Biochemist: The target is a DUF2577 domain-containing protein from Bacillota: MSGISELAMLFKERDNKYYLGPQIGKVISPLPEIKIALGEKIILGKDHLIFASHILKDYEREFSLEGQIQLSQSNAGQTNSASVGDHGSHDHSLASLNINTQQKTTGKIKWIDSLKVEDEVLLIPTTNEQQYYVIDKVVRL

The starting nanobody, numbered sequentially, is: QVQLQESGGGLVQAGGSLRLSCAASGSDVSKAIKTWYRQAPGKQREWVATMLKDGKTYYASSVEGRFTLSRDNAKNTVYLQMNSLKPEDTAVYYCNLMEGLDSYWGQGTQVTVSS

The two are predicted to dock like this:
Amino acid sequence: MSGISELAMLFKERDNKYYLGPQIGKVISPLPEIKIALGEKIILGKDHLIFASHILKDYEREFSLEGQIQLSQSNAGQTNSASVGDHGSHDHSLASLNINTQQKTTGKIKWIDSLKVEDEVLLIPTTNEQQYYVIDKVVRL
Amino acid sequence: QVQLQESGGGLVQAGGSLRLSCAASGSDVSKAIKTWYRQAPGKQREWVATMLKDGKTYYASSVEGRFTLSRDNAKNTVYLQMNSLKPEDTAVYYCNLMEGLDSYWGQGTQVTVSS
């Protein structure tokens, strides 16, 4: 083995060999006192966590919709109150509602839930392993 | 109606012990996630310990080895055994139960540790 190869191995050994890459954490206390367990003994708190925004409450995304929506619940909606001639004001419950958009319709969708205790999350450590990115909730099948 | 009643707090000398109780009604302790928090005057509420549904327990580093979280399903009660108490353990202690999406809190019990 040449001396150059031996030197290259020494530089490789001085790289951060203990960068563990992605890991699975478990939520054991929710926000605002968030705690995520990593294995049996390591417990990460807010100062050591960086959250992907989409897993937090009130995250918004834009969407566009083209096509049909059918609402087939027992009460799909309500008409506005109206008066007809000498009859009083009244409204009606809708048994179903079909919406067919022939043009693109846009809107926003907002997440209203957040991480719950016993949720598992994908963690990616920073280079110095002082903090962890919380990327997404995961499930095992 | 879920109700949680904490008890067992009081004044104790440093090095002493107390056992806090959290009696639940309207909720099944065996199916809930059980957590204790504490809050000292002028400070943010702090996590103390959690027992998951399967009984696995986790403790804050400041209390590990001194505090033990347990339950009595027949009495529908959660306990926090606090040993080797220190003045810095002085706080109001709150019991929390989580069932599915619902979270329930007690009113708290005062623990005061004198030096």

Structural biologist: Every structure and binding change here is computed from a model of the interface, not measured.

Biochemist: Does Y58F, in CDR2, leave predicted binding unchanged?

Structural biologist: No, it drops sharply. Y58 rests against target I28 and A37, but with phenylalanine the model cannot place the binder reliably. Only the hydroxyl is removed, so it seems to matter, though those contacts don't reveal why. The starting design remains the incumbent.

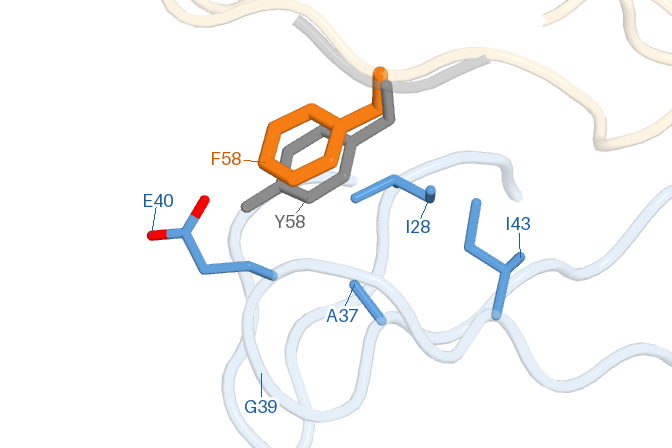
Y58F overlaid on the earlier pose near I28 and A37, with the old side chain gray, the new one orange and target residues blue. Dashes in these pictures mark polar contacts in a single prediction; a bond that most other predictions lack is treated as absent in the text.

Biochemist: Does Y58H with L101R, in CDR3, give better predicted affinity than the incumbent?

Structural biologist: No, poorer, and the pose is uncertain. Histidine offers target I28 and A37 a smaller, more polar ring, while arginine puts a positive charge where leucine touched target K116. Either could be responsible, and neither is kept.

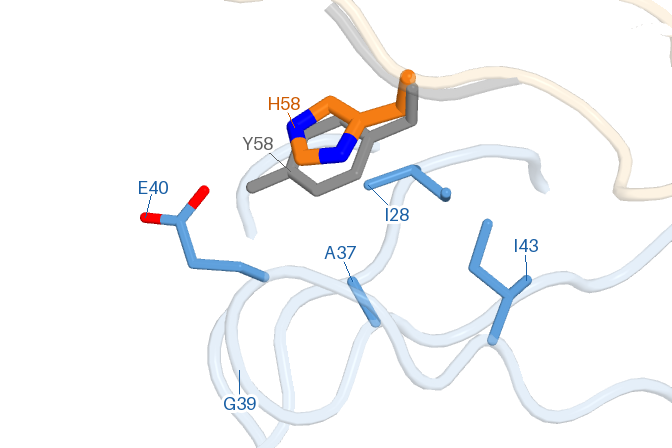
Y58H overlaid on the earlier pose near target I28 and A37.

Biochemist: Is the variant with T50F, in CDR2, and L101W expected to bind more or less avidly?

Structural biologist: Much less avidly, with no dependable pose. T50 hydrogen-bonds to the backbone of target I28, which phenylalanine's side chain cannot do. Tryptophan also adds bulk beside target K116, so the cause is ambiguous.

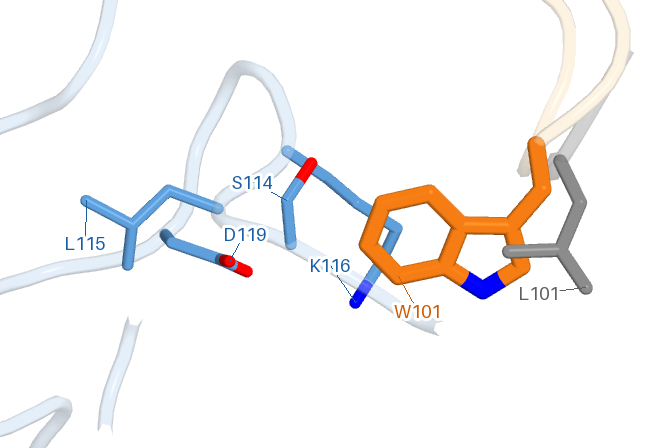
L101W overlaid on the earlier pose near target L115 and K116.

Biochemist: What is the predicted effect of L52Y and Y58G, both in CDR2?

Structural biologist: Negative, strongly so, and no convincing complex emerges. Tyrosine may crowd target E118, which L52 touched, while glycine removes the ring that covered target I28 and A37.

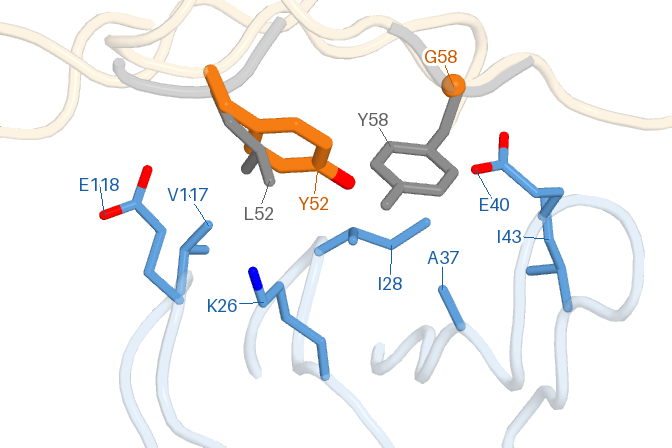
L52Y and Y58G overlaid on the earlier pose near target I28, A37 and E118.

Biochemist: How do T50I and D54K, also in CDR2, affect the computed favourability of binding?

Structural biologist: It falls steeply, leaving the pose unresolved. Isoleucine keeps threonine's branching but lacks a hydroxyl for the target's I28 backbone. D54 only grazed target E118, so I suspect the lost hydrogen bond, although the charge reversal isn't excluded.

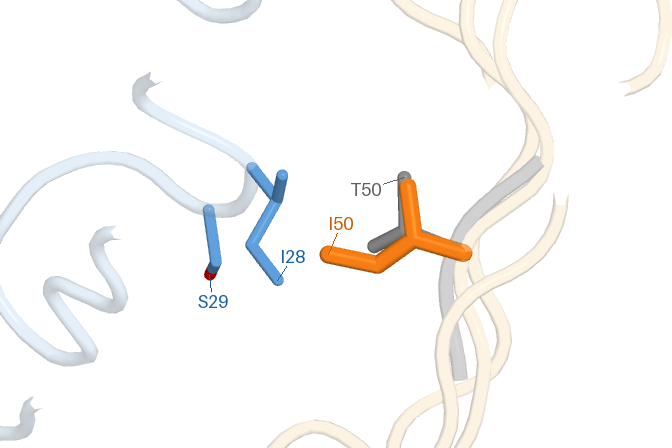
T50I overlaid on the earlier pose near target I28 and S29.

Biochemist: Does M98R, in CDR3, leave predicted binding unchanged?

Structural biologist: No, it rises greatly, and this variant becomes the incumbent. Arginine lies against target P30 and V117 just as methionine did, so the contacts don't explain the gain. Perhaps the site suits a flexible chain with a polar tip.

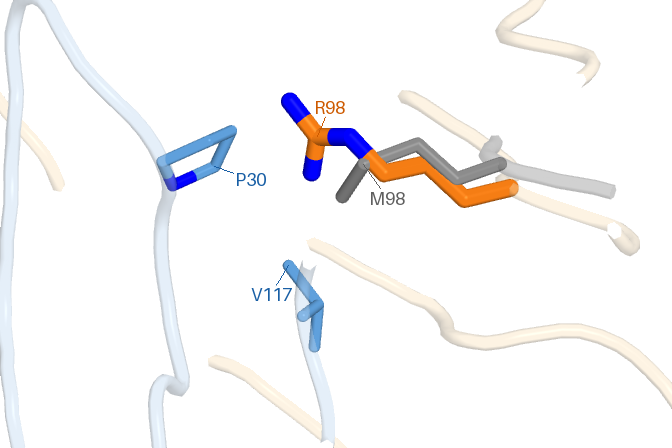
M98R beside target P30 and V117.

Biochemist: Does K56R, in CDR2, improve on the new incumbent's predicted affinity?

Structural biologist: No, it is far poorer. K56 forms a salt bridge with target E40, whereas arginine finds no lasting partner despite having the same charge. Framework R45 also loses its packing against target E33. We keep lysine.

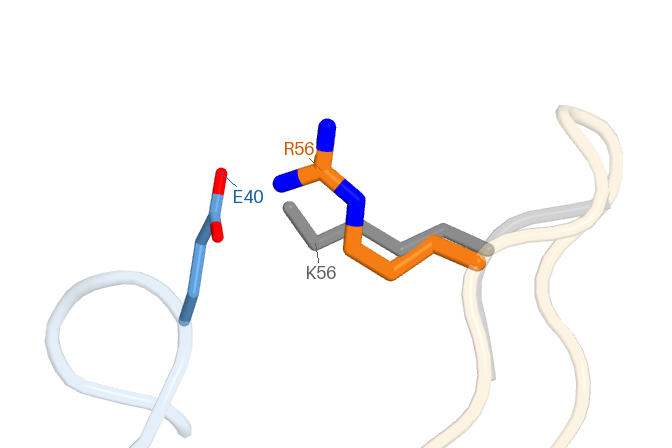
K56R near target E40.

Biochemist: Should the R98Q variant bind more or less avidly, according to the model?

Structural biologist: About equally avidly. Arginine's packing against target P30 and V117 gives way to glancing contact with target K116 and V117. That suggests the positive charge is dispensable. The incumbent retains R98.

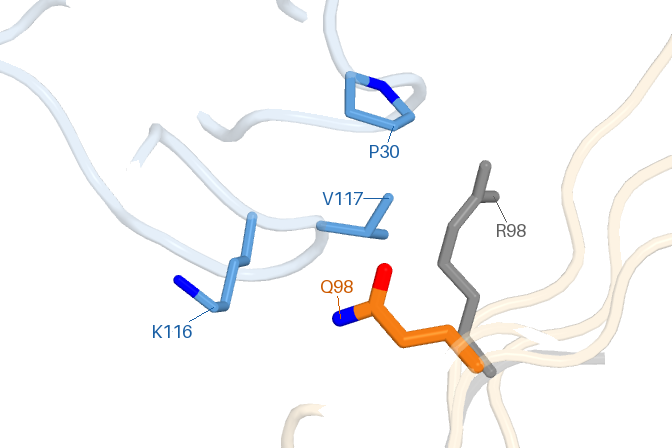
R98Q near target P30, K116 and V117.

Biochemist: What is the predicted effect of I33Y, in CDR1, together with T50Y?

Structural biologist: Very negative, with no trustworthy pose. I33 sat against target V117 and E118, and T50 both touched and hydrogen-bonded to target I28. Two large rings may not fit where these compact side chains did.

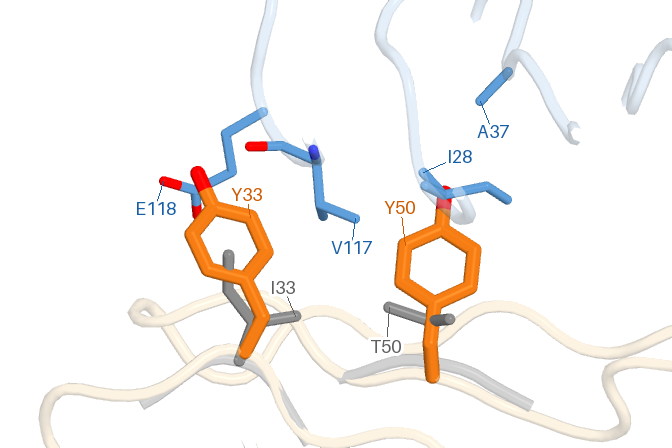
I33Y and T50Y overlaid on the earlier pose near target I28, V117 and E118.

Biochemist: How does combining I33S and R98Q affect the computed favourability of binding?

Structural biologist: It goes up, and both enter the incumbent. Serine keeps isoleucine's contact with target V117 and now hydrogen-bonds to target E118. Q98 settles against target K116 and V117, leaving P30, and binder L52 gains contact with target K26. Since R98Q alone was neutral, serine probably drives the gain by giving the glutamate a polar partner.

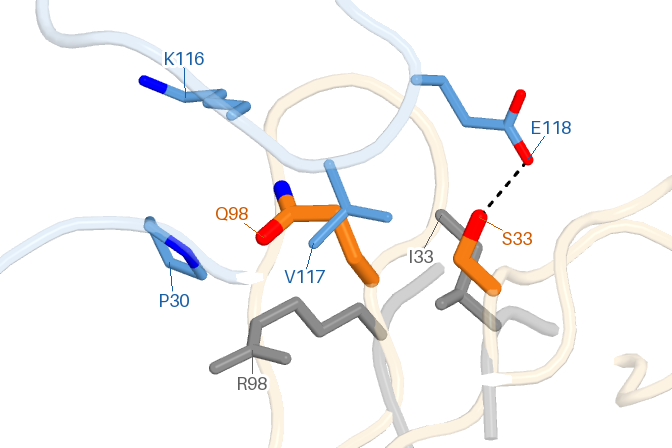
I33S and R98Q beside target P30, K116, V117 and E118.

Biochemist: Does K56R with E99L, in CDR3, leave predicted binding unchanged?

Structural biologist: Yes, roughly. In this incumbent K56 merely touches target E40, so there is no salt bridge to lose. Arginine approaches the like-charged target K26, and Q98 loses target K116. Possibly in compensation, Y58 gains a hydrogen bond to the target's G39 backbone and contact with its E40. Neither residue at binder position 99 engages the target steadily, and the pair isn't adopted.

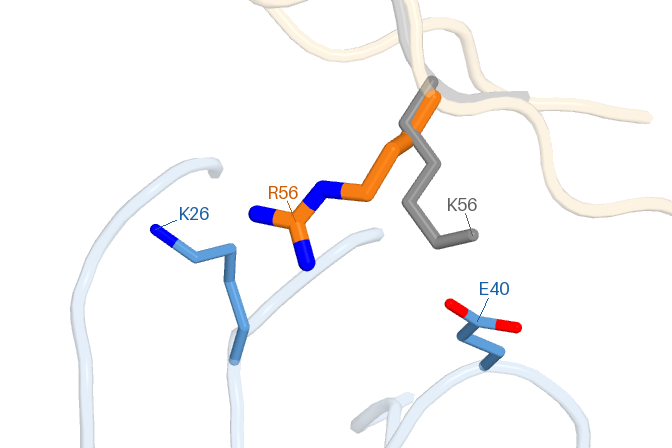
K56R near target K26 and E40.

Biochemist: Does D102N, in CDR3, give better predicted affinity than the incumbent?

Structural biologist: No, about equal. Neither aspartate nor asparagine makes sustained contact with the target, so removing this charge presumably matters little. D102 stays.

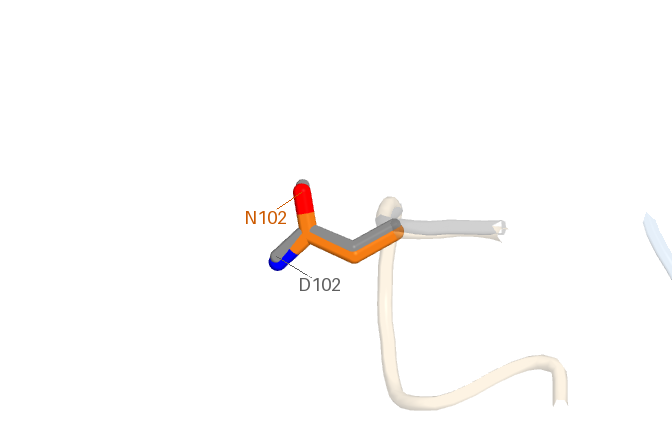
D102N, with no target residue close enough to draw.

Biochemist: With L52K and Y59D in CDR2, is the nanobody expected to bind more or less avidly?

Structural biologist: Far less avidly, and its placement becomes unreliable. L52 fits against target K26, I28 and E118. Lysine might pair with that glutamate, but it also brings charge beside a lysine and a hydrophobic residue. Y59 only brushed target I43, yet aspartate there could contribute too.

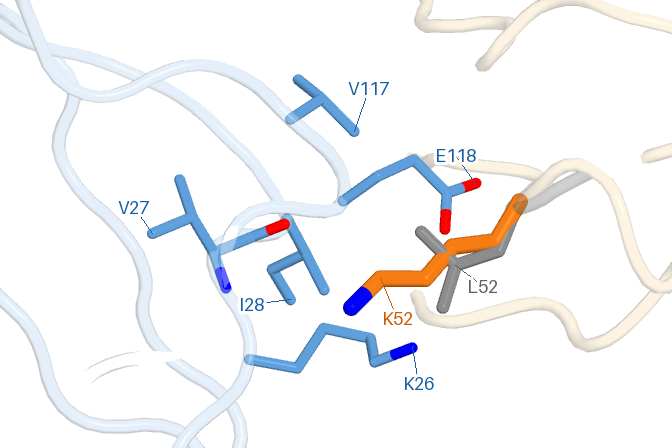
L52K overlaid on the earlier pose near target K26, I28 and E118.

Biochemist: What is the modelled effect of L52H and Q98W on binding?

Structural biologist: Strongly negative. Histidine keeps target K26 and E118 and hydrogen-bonds to the target's V27 backbone, but gives up I28. Tryptophan trades target K116 for P30 while retaining V117. Meanwhile S33 loses target V117, and T50 loses its hydrogen bond to target I28. The new bond apparently cannot repay those losses, whichever substitution causes them.

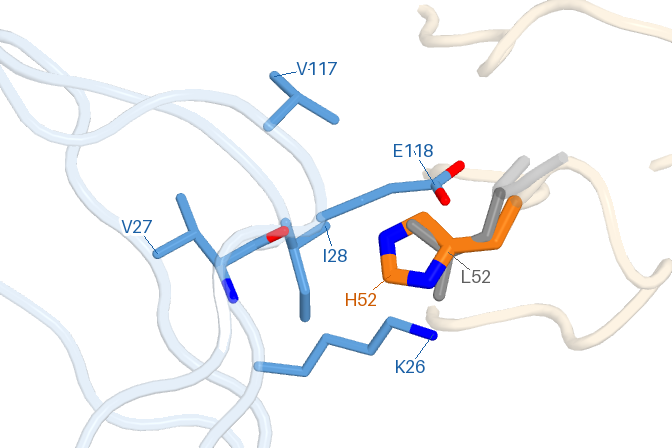
L52H beside target K26, V27, I28 and E118.

Biochemist: How does K34T, in CDR1, affect the computed favourability of binding?

Structural biologist: It is essentially unaffected. Although it neighbours S33, this position has no persistent target contact as lysine or threonine. The incumbent keeps K34.

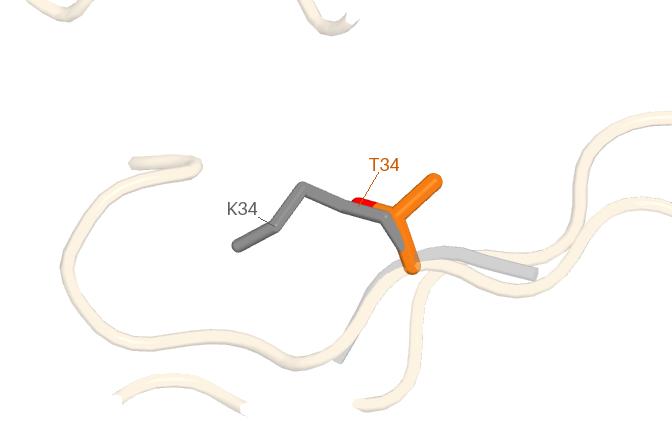
K34T, with no target residue close enough to draw.

Biochemist: Does S33V with Y58I leave predicted binding unchanged?

Structural biologist: No, it falls a long way. Valine touches target V117 and E118 but cannot make serine's hydrogen bond. Isoleucine retains tyrosine's contacts with target I28 and I43 but misses A37. T50 also stops packing against target I28, and L52 against target K26. Either substitution could be loosening the fit, and both are dropped.

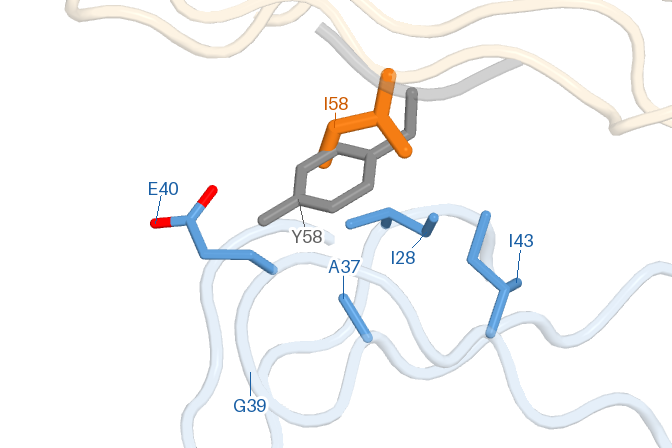
Y58I beside target I28, A37 and I43.

Biochemist: Which design comes out best overall?

Structural biologist: The one carrying I33S and M98Q, with a confidently modelled interface and far better predicted binding than the start: QVQLQESGGGLVQAGGSLRLSCAASGSDVSKASKTWYRQAPGKQREWVATMLKDGKTYYASSVEGRFTLSRDNAKNTVYLQMNSLKPEDTAVYYCNLQEGLDSYWGQGTQVTVSS

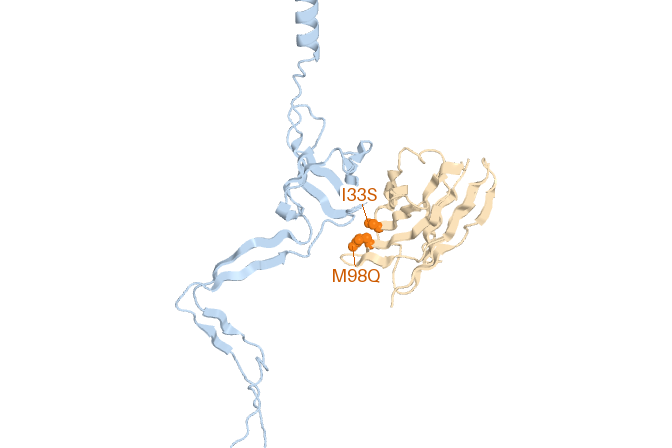
The final complex, with the target pale blue, the binder pale orange and side chains that differ from the start as orange spheres.

Biochemist: What does this target want from a binder?

Structural biologist: The predictions favour close packing around target I28 and small polar groups nearby. Binder W47, T50, L52 and Y58 all touch that isoleucine, with T50 also bonding to its backbone. Every variant replacing T50, L52 or Y58 fared worse, though only Y58F was tried alone. Framework Y37 hydrogen-bonds to target S29, and R45 forms a salt bridge with target E33, but neither they nor W47 were varied.

Around target K116, V117 and E118, the predictions favour serine at binder position 33 and glutamine or arginine at 98, supported by L101 and the K53 backbone. Lysine is the safer choice at 56, facing target E40, while the changes at binder positions 34 and 102 offer little. They argue against removing the hydroxyls of S33, T50 or Y58, and, with the caution that these came in pairs, against new bulky rings at binder positions 33, 50, 52, 98 or 101.